# Designing a minibinder against the repressor ArsR

The target was ArsR, a DNA-binding transcriptional repressor from Methanothrix.

Target sequence: MINIVRILIPYHRLIAIGLYRYRILHVHDMAQKSVSDLRIKILRALSDPTRLELLEYLSGGERCVCEILPAFQRSQSTISKHLNILYEADILERKIEGKRTIYRIKDSQVFDLICMVDSIALKQISELSNAGKLLERSLNNRR

Starting binder sequence: MSPLAARLSFLRRRVAMLGPALREVRRNYDDSDDDDDGDDDHHHQLGRIARSLERMYRRARRYLAETLRRDAAALA

Co-folded model of the target and the binder:
């Protein structure tokens, strides 16, 4: 009956540890999910070439949909979908003035985020662009 | 910072970053043409990168110019 006693002792300890870990993990996991969900929603909204171009265009100031449509070679339904994705992510805000819907950047911090992504991408491009020259200099210096 | 100033700062930063990056890639593209053998894939990759950067650069300059023209009265 040694196995039964050893099992019961670990079970007591494992059960207590499991309940404690479950409570701590549950609270921590819910908080991380909530923050992660908001970050993912923002990043997903930015992860499209057309939406990045829309944000660049709107950096020039608020625009009505009537101004946005002719500036882009996309259908009205496509542009409206992209604008709504950015609005639902709280990156844009909108207002109705008569028959017009006007969009604007809600928080200019989105520009700092985009600039940081650009800086990272341009560093990678610079490294790729210089790769052949660095190899050639290394080979020449061996002599 | 005012909303207009933040928007102009963004567009100016994009132009300032893209211009030098495009010039660097163009130089390396021209230099890679002198290595006819062995690096054709790199030369063509640089060409594709340069075209992409040029489109982005021209668009950023266009939006900056449009923003300045559209808001010229507000700045005066």
């Amino acid at each position: 009956m040694i196995n039964i006693v050893r099992i019961l002792i670990p079970y007591h300890r494992l059960i207590a540890i499991g309940l404690y870990r479950y409570r701590i993990l549950h609270v921590h996991d819910m908080a991380q999910k909530s923050v992660s969900d908001l970050r993912i929603k923002i990043l997903r909204a930015l992860s499209d070439p057309t939406r990045l171009e829309l944000l660049e265009y709107l950096s020039g100031g608020e625009r009505c949909v009537c101004e946005i449509l002719p500036a882009f070679q996309r259908s009205q339904s496509t542009i409206s979908k992209h604008l709504n994705i950015l609005y639902e992510a709280d990156i844009l805000e909108r207002k109705i003035e008569g028959k017009r819907t006007i969009y604007r950047i809600k928080d200019s911090q989105v520009f700092d985020l985009i600039c940081m992504v650009d800086s990272i991408a341009l560093k990678q491009i610079s490294e790729l662009s210089n790769a052949g020259k660095l190899l050639e200099r290394s080979l020449n210096n061996r002599r | 910072m005012s909303p207009l100033a933040a928007r102009l700062s963004f567009l100016r930063r994009r132009v300032a970053m893209l211009g030098p990056a495009l010039r660097e890639v163009r130089r390396n593209y021209d230099d890679s043409d002198d290595d006819d053998d062995g690096d054709d894939d790199h030369h063509h990759q640089l060409g594709r990168i340069a075209r992409s950067l040029e489109r982005m650069y021209r668009r950023a300059r266009r939006y900056l110019a449009e923003t300045l023209r559209r808001d010229a009265a507000a700045l005066a």

All structures here were modeled, and every effect on binding is an estimate that no experiment has tested.

## 1. Binder positions 17, 67 and 71

The starting binder served as the first reference, the best design so far. This mutant changed Met17 to Gln, Thr67 to Phe and Asp71 to Asn. Met17, in helix 1, had rested against target Cys115; Thr67, in helix 2, lay against target Gly60, which the loop residue Asp71 only grazed.

The prediction came out about level, and the reference stayed. Gln17 made only faint contacts, while Phe67 and Asn71 met Gly60 much as their predecessors had.

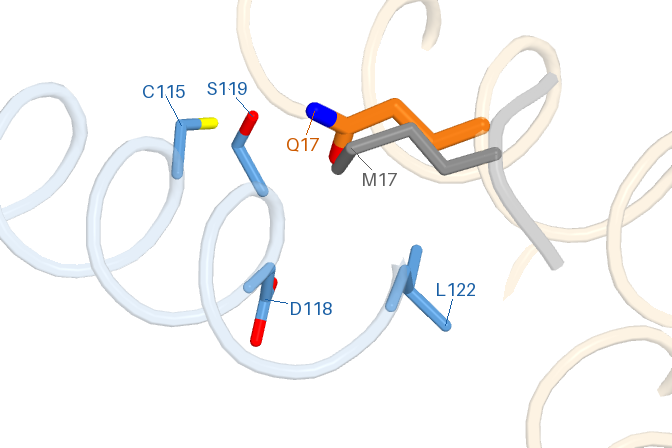
Binder Met17 to Gln near target Cys115, Asp118, Ser119 and Leu122, with the old side chain gray, the new one orange and target residues blue. In every panel, a dashed line is a polar contact in that particular model; the text follows the consensus of the predictions, so the two can differ.

## 2. Binder positions 11, 18 and 28

Helix 1 received Leu11 to Phe, Leu18 to Asp and Asn28 to Leu. Leu11 had brushed target Glu56 and Ser59, Leu18 leaned on target Leu122, and Asn28 hydrogen-bonded to target Ser129, Asn130 and Lys133.

By the model, this mutant was far less likely to bind. It could not be placed reliably on the target. A charge beside Leu122 and the removal of Asn28's amide were both plausible causes.

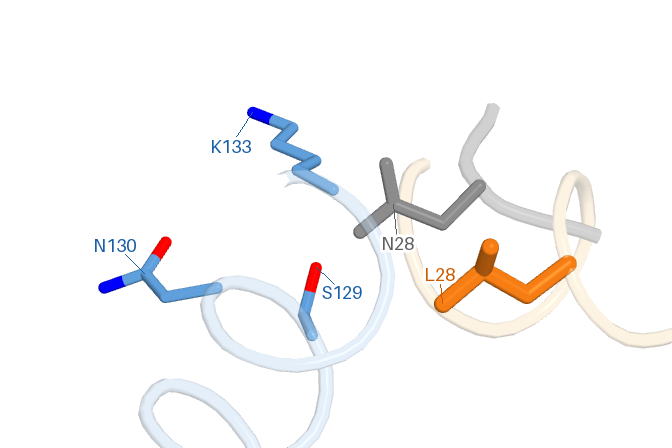
Binder Asn28 to Leu, with target Ser129, Asn130 and Lys133.

## 3. Binder position 63

The substitution Tyr63 to Asn removed a helix 2 ring that had lain against target Glu56 and Tyr57.

The mutant came out ahead in the prediction and became the reference. Asn63 hydrogen-bonded to Glu56 and still touched Tyr57. Binder Leu11 and Met17 gained contacts while binder Arg7 lost some, so the smaller side chain may have let the helices settle differently.

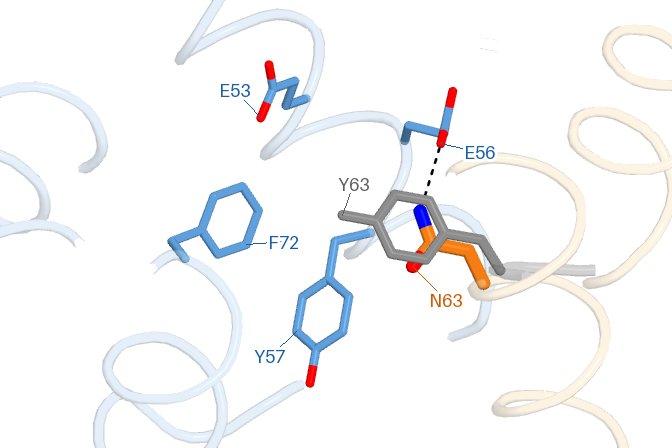
Binder Tyr63 to Asn, with target Glu53, Glu56, Tyr57 and Phe72.

## 4. Binder position 11

Leu11, now resting against target Glu56, was changed to Arg.

This substitution was computed to be favorable and was carried forward. Arg11 hydrogen-bonded to target Ser59 and to the backbone of target Glu56 and Tyr57. Arginine's long reach and hydrogen-bond donors probably suited the backbone carbonyls there, outweighing the like charge of nearby target Arg63. Binder Asn63 meanwhile lost its hydrogen bond to Glu56.

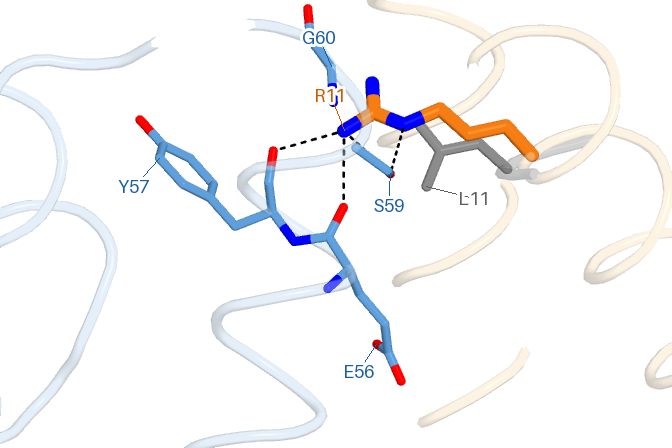
Binder Leu11 to Arg, with target Glu56, Tyr57, Ser59 and Gly60.

## 5. Binder position 29

Tyr29 to His altered a helix 1 residue that had no lasting contact with the target.

The model found the mutant about as likely to bind as the reference, which was retained. His29 also stayed clear of the target, which probably explained the indifference.

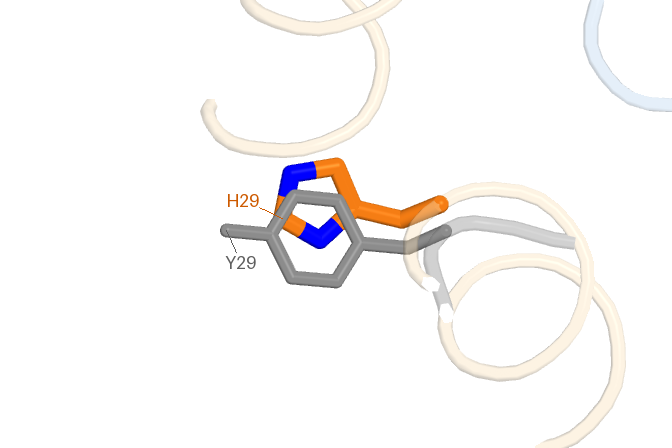
Binder Tyr29 to His, with no target residue close enough to be drawn.

## 6. Binder position 28

Asn28 to Tyr replaced the amide that hydrogen-bonded to target Ser129, Asn130 and Lys133.

The mutant fell far behind in the prediction. Tyr28 lay against Ser129 and Lys133 but made none of those bonds, and binder Glu24 lost its own bond to Asn130. A bulky ring was apparently a poor match for this polar patch.

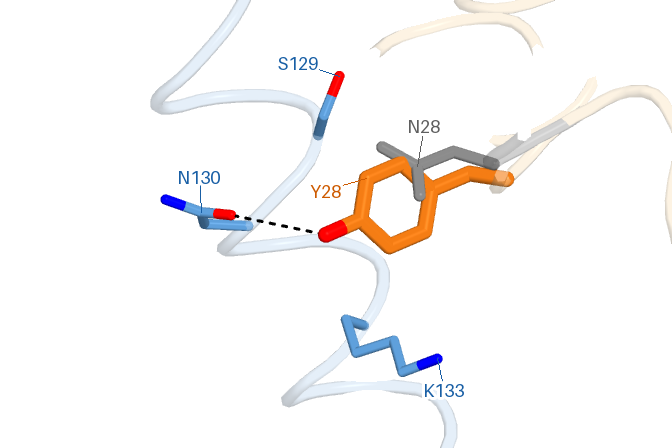
Binder Asn28 to Tyr, with target Ser129, Asn130 and Lys133.

## 7. Binder positions 6, 11 and 46

This mutant combined Ala6 to Arg, Arg11 to Met and Leu46 to His. Ala6 had skimmed target Ser108 and Phe111, Arg11 bonded to target Glu56, Tyr57 and Ser59, and Leu46, in helix 2, rested on target Ser129.

The combination was computed to be strongly unfavorable. Arg6 gained a hydrogen bond to Ser108 and a salt bridge to target Asp112, but Met11 merely lay against target Gly60 and His46 lost steady contact. The losses presumably outweighed the gains, though their shares could not be separated.

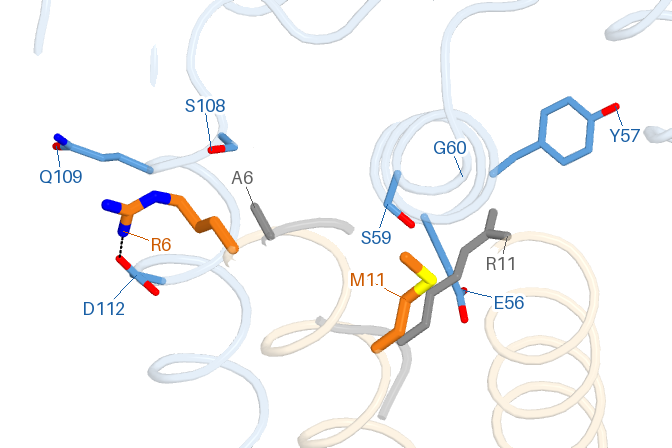
Binder Arg11 to Met and Ala6 to Arg, with target residues including Glu56, Ser59, Ser108 and Asp112.

## 8. Binder positions 10, 45 and 59

The substitutions were Phe10 to Gly, Gln45 to Arg and Arg59 to Lys. Phe10 had nestled among target Ser59, Phe111, Ile114 and Cys115. In helix 2, Gln45 grazed target Leu128, and Arg59 touched target Glu53 and formed a salt bridge with target Glu56.

Binding became much less likely, by the model, and no dependable complex emerged. Gly10 was the natural suspect, since glycine would vacate a largely hydrophobic site and weaken the helix, but it was not tested alone.

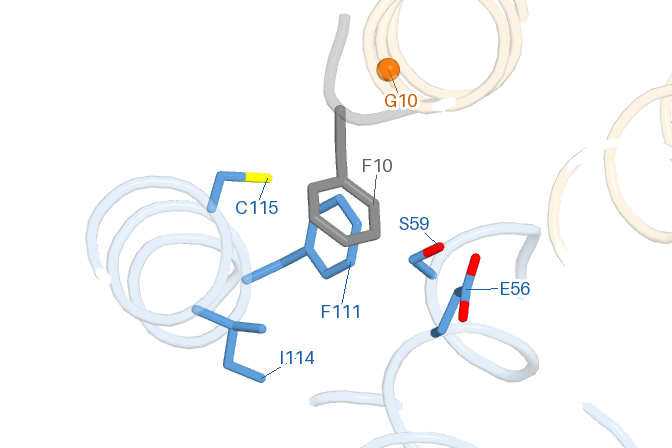
Binder Phe10 to Gly, with target Glu56, Ser59, Phe111, Ile114 and Cys115.

## 9. Binder position 72

Ala72, a loop residue with no persistent target contact, was changed to Pro.

The substitution was computed to be roughly neutral and was not adopted. Pro72 also stayed off the target, and its rigid ring was probably easier to accommodate here than within a helix.

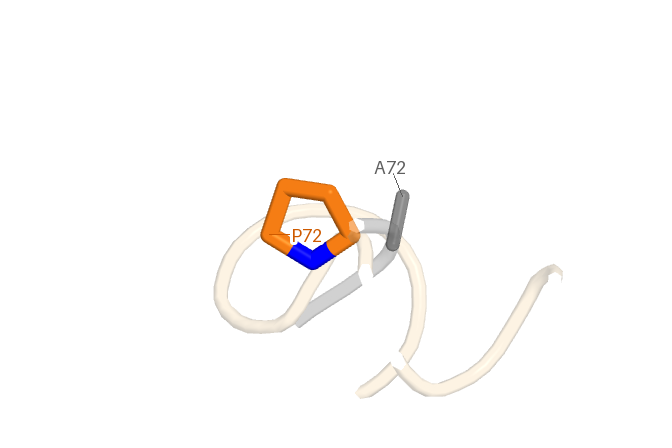
Binder Ala72 to Pro, with no target residue near enough to show.

## 10. Binder position 11

Arg11 to Phe exchanged the side chain that hydrogen-bonded to target Glu56, Tyr57 and Ser59 for an aromatic one.

The prediction put this mutant far behind the reference. Phe11 only brushed Ser59, and binder Met17 and Ala21 lost contact with target Leu122. The site seemed to reward hydrogen-bond donors rather than hydrophobic bulk.

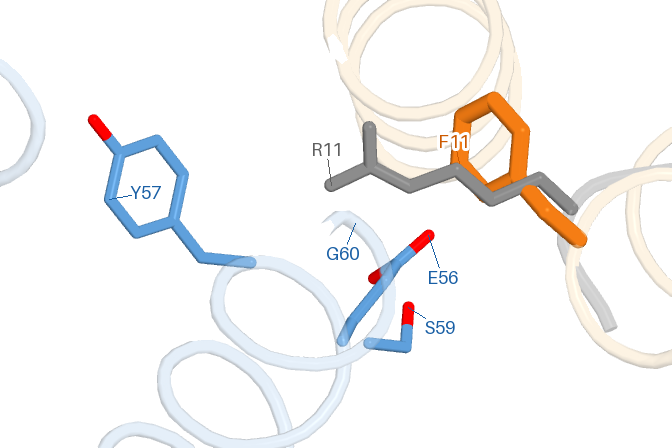
Binder Arg11 to Phe, with target Glu56, Tyr57, Ser59 and Gly60.

## 11. Binder positions 7, 24 and 59

Arg7 to Lys, Glu24 to Arg and Arg59 to Tyr were made together. Arg7 had run along target Ser59, Gly60 and Gly61, bonding to the Gly60 backbone. Glu24 hydrogen-bonded to target Ser126 and Asn130, and Arg59 paired with target Glu56.

The set was computed to be highly unfavorable, and the binder's placement became uncertain. Polar contacts had been put at risk at both ends of the interface, so no single substitution could be blamed.

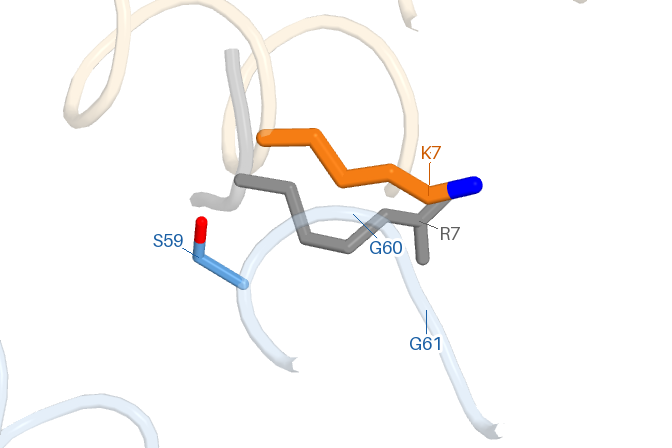
Binder Arg7 to Lys, with target Ser59, Gly60 and Gly61.

## 12. Binder position 14

Arg14, in helix 1, had formed salt bridges with target Glu56 and Asp118. The substitution was Arg14 to His.

By the model, the mutant was less likely to bind. His14 still touched Glu56, but the salt bridges were gone. Shorter and mostly uncharged, histidine probably could not link the two carboxylates.

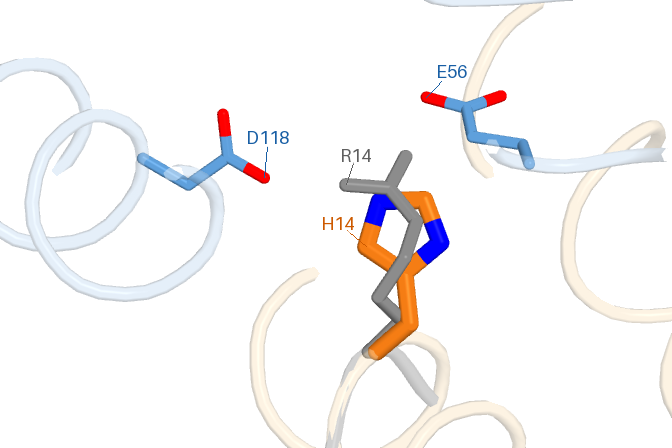
Binder Arg14 to His, with target Glu56 and Asp118.

## 13. Binder positions 67, 71 and 72

This mutant carried Thr67 to Ser, Asp71 to Asn and Ala72 to Pro. Thr67 had only skimmed target Gly60, and the two loop residues had no steady contact.

It came out ahead in the prediction, and all three substitutions entered the reference. The new residues touched the target no more than the old, so their own contacts did not explain the gain. Elsewhere, binder Arg7 traded contact with Gly60 for target Phe111, and binder Phe10 and Arg11 settled against target Glu56 and Ser59, respectively.

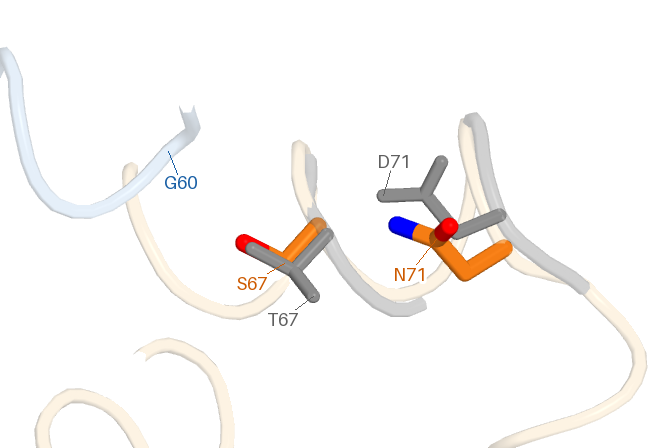
Binder Thr67 to Ser and Asp71 to Asn, with target Gly60.

## 14. Binder position 46

Leu46 to Ile rearranged the branching of a side chain that rested on target Ser129.

The substitution was computed to be unfavorable. Ile46 touched target Leu128 as well as Ser129, so lost contact was not the explanation. Isoleucine's branch next to the backbone may have suited helix 2 less well.

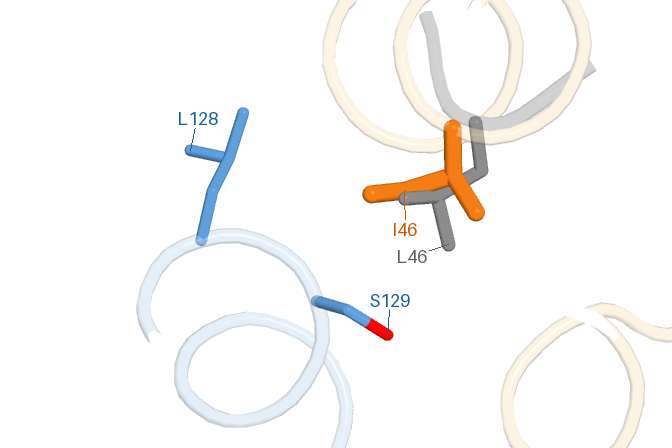
Binder Leu46 to Ile, with target Leu128 and Ser129.

## 15. Binder positions 7, 24 and 59

Here the substitutions were Arg7 to His, Glu24 to Arg and Arg59 to Glu. Arg7 had bonded to the backbone of target Ser59, Glu24 to target Ser126 and Asn130, and Arg59 formed salt bridges with target Glu53 and Glu56.

The model judged this mutant far less likely to bind and found no convincing placement for it. Glu59 would have faced acidic partners, making repulsion plausible. However, mutant 11 had shared Arg24 and also lacked Arg7, so the cause remained open.

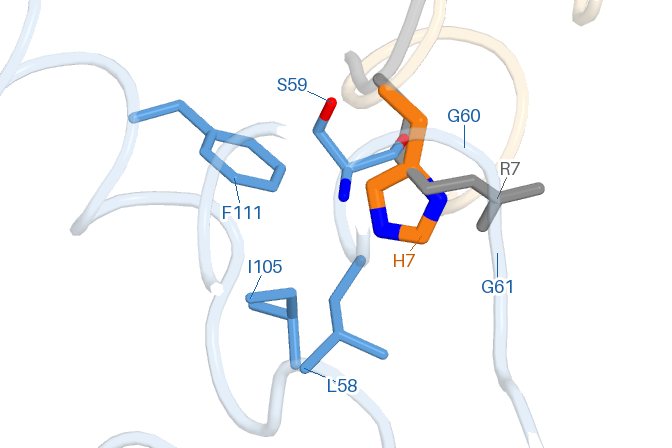
Binder Arg7 to His, with target residues including Ser59, Gly60, Gly61 and Phe111.

## 16. Binder position 28

Asn28 to Gly removed the side chain that hydrogen-bonded to target Ser129 and Asn130.

The mutant came out behind in the prediction. Gly28 made only glancing contact with Ser129. Since tyrosine had also lost these bonds, the amide itself seemed to matter, with bulk perhaps adding to tyrosine's larger cost.

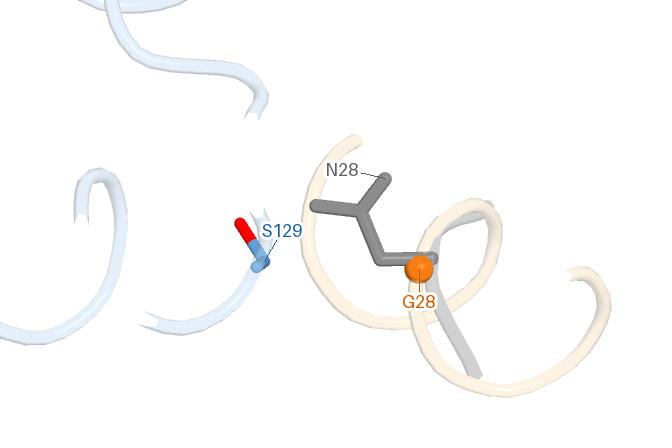
Binder Asn28 to Gly near target Ser129, with the old binder laid onto the new pose.

## 17. Binder position 28

Asn28 to Arg put a long, charged side chain in place of the amide bonded to target Ser129 and Asn130.

This was computed to be unfavorable. Arg28 kept the bond to the Ser129 backbone but not to Asn130, and binder Glu24 lost its bonds to target Ser126 and Asn130. The network probably needed a compact group able both to donate and to accept hydrogen bonds.

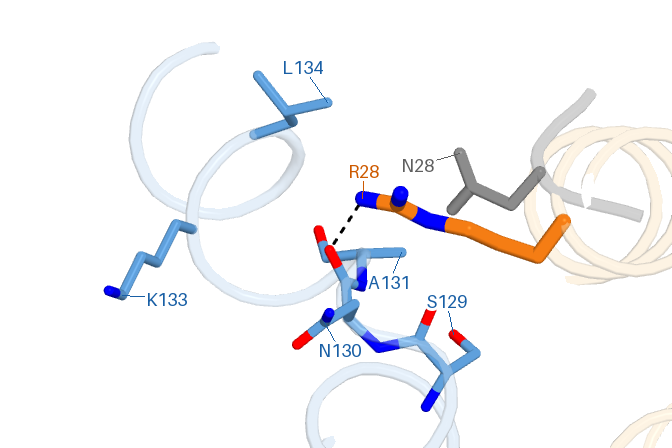
Binder Asn28 to Arg, with target residues including Ser129, Asn130 and Lys133.

## 18. Binder position 17

Met17, lying against target Asp118, Ser119 and Leu122, was changed to Trp.

The mutant trailed far behind in the prediction. Trp17 kept those neighbors and added target Cys115, so the contacts alone did not account for the drop. The rigid ring may have been too large for a site that had accepted slender methionine and, in mutant 1, glutamine.

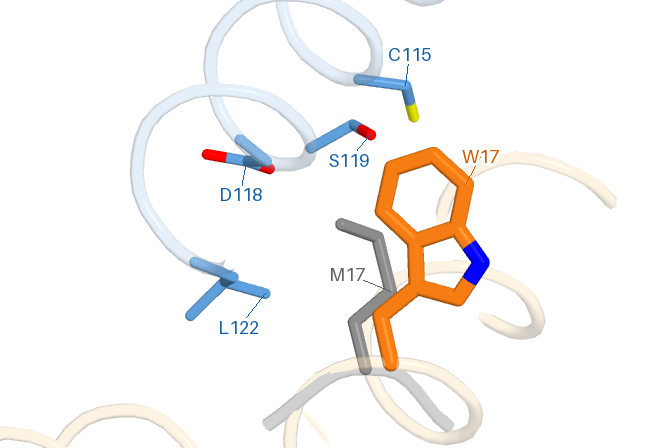
Binder Met17 to Trp, with target Cys115, Asp118, Ser119 and Leu122.

## 19. Binder positions 11, 12 and 63

This mutant joined Arg11 to Pro, Arg12 to Glu and Asn63 to Tyr. Arg11 had bonded to target Glu56, Tyr57 and Ser59, Arg12 had no steady contact, and Asn63 lightly touched Glu56 and Tyr57.

It was less likely to bind, by the model. Tyr63 again lay against Glu56 and Tyr57, and Glu12 stayed off the target. Pro11 only grazed Ser59, and binder Arg7 lost its hold on target Ser59 and Gly61. Missing hydrogen bonds and a proline within helix 1 could both have contributed.

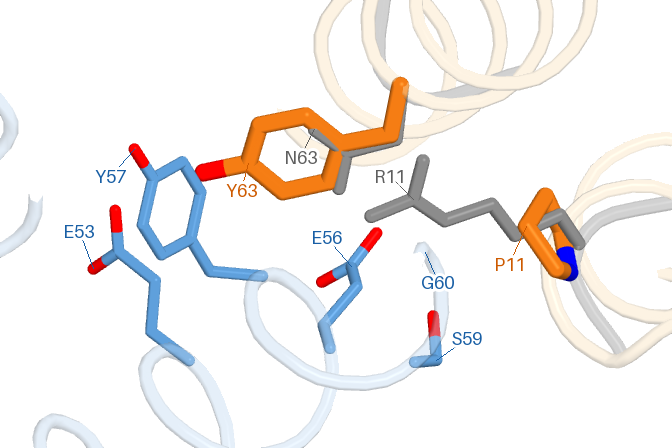
Binder Arg11 to Pro and Asn63 to Tyr, with target Glu53, Glu56, Tyr57, Ser59 and Gly60.

## The resulting design

The best design was mutant 13, which had accumulated Leu11 to Arg, Tyr63 to Asn, Thr67 to Ser, Asp71 to Asn and Ala72 to Pro. It came out far ahead of the starting binder in the prediction, with a confidently modeled interface.

Final binder sequence: MSPLAARLSFRRRRVAMLGPALREVRRNYDDSDDDDDGDDDHHHQLGRIARSLERMYRRARRNLAESLRRNPAALA

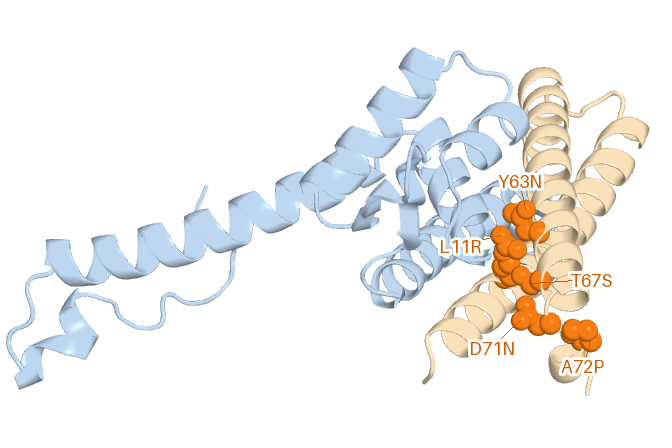
The whole final complex, with the target pale blue, the binder pale orange and side chains that differ from the start as orange spheres.

## What the predictions favored for ArsR

Helix 1 of the binder carried most of the interface. Single substitutions gave the clearest preferences: Arg11 to donate hydrogen bonds around target Glu56 to Ser59, Arg14 to bridge target Glu56 and Asp118, and Asn28 to bond with target Ser129 and Asn130. The predictions also favored a slender side chain such as Met at binder position 17, Leu over Ile at 46, and Asn over Tyr at 63. Binder Ser67, Asn71 and Pro72 were favored only as a group.

Other binder residues looked worth keeping, although they were only ever changed in combination. Phe10 and Leu18 supplied hydrophobic contact with target Phe111, Ile114 and Leu122. Arg7 reached the backbone of target Ser59, Glu24 bonded to target Ser126 and Asn130, and Arg59 complemented target Glu53 and Glu56.

The predictions argued against aromatic rings at binder positions 11, 17 and 28, and against giving up the positive charge at 14. Added contact alone was no guide: the favored side chains fitted the space available and met the target's polar groups with matching hydrogen bonds or charges.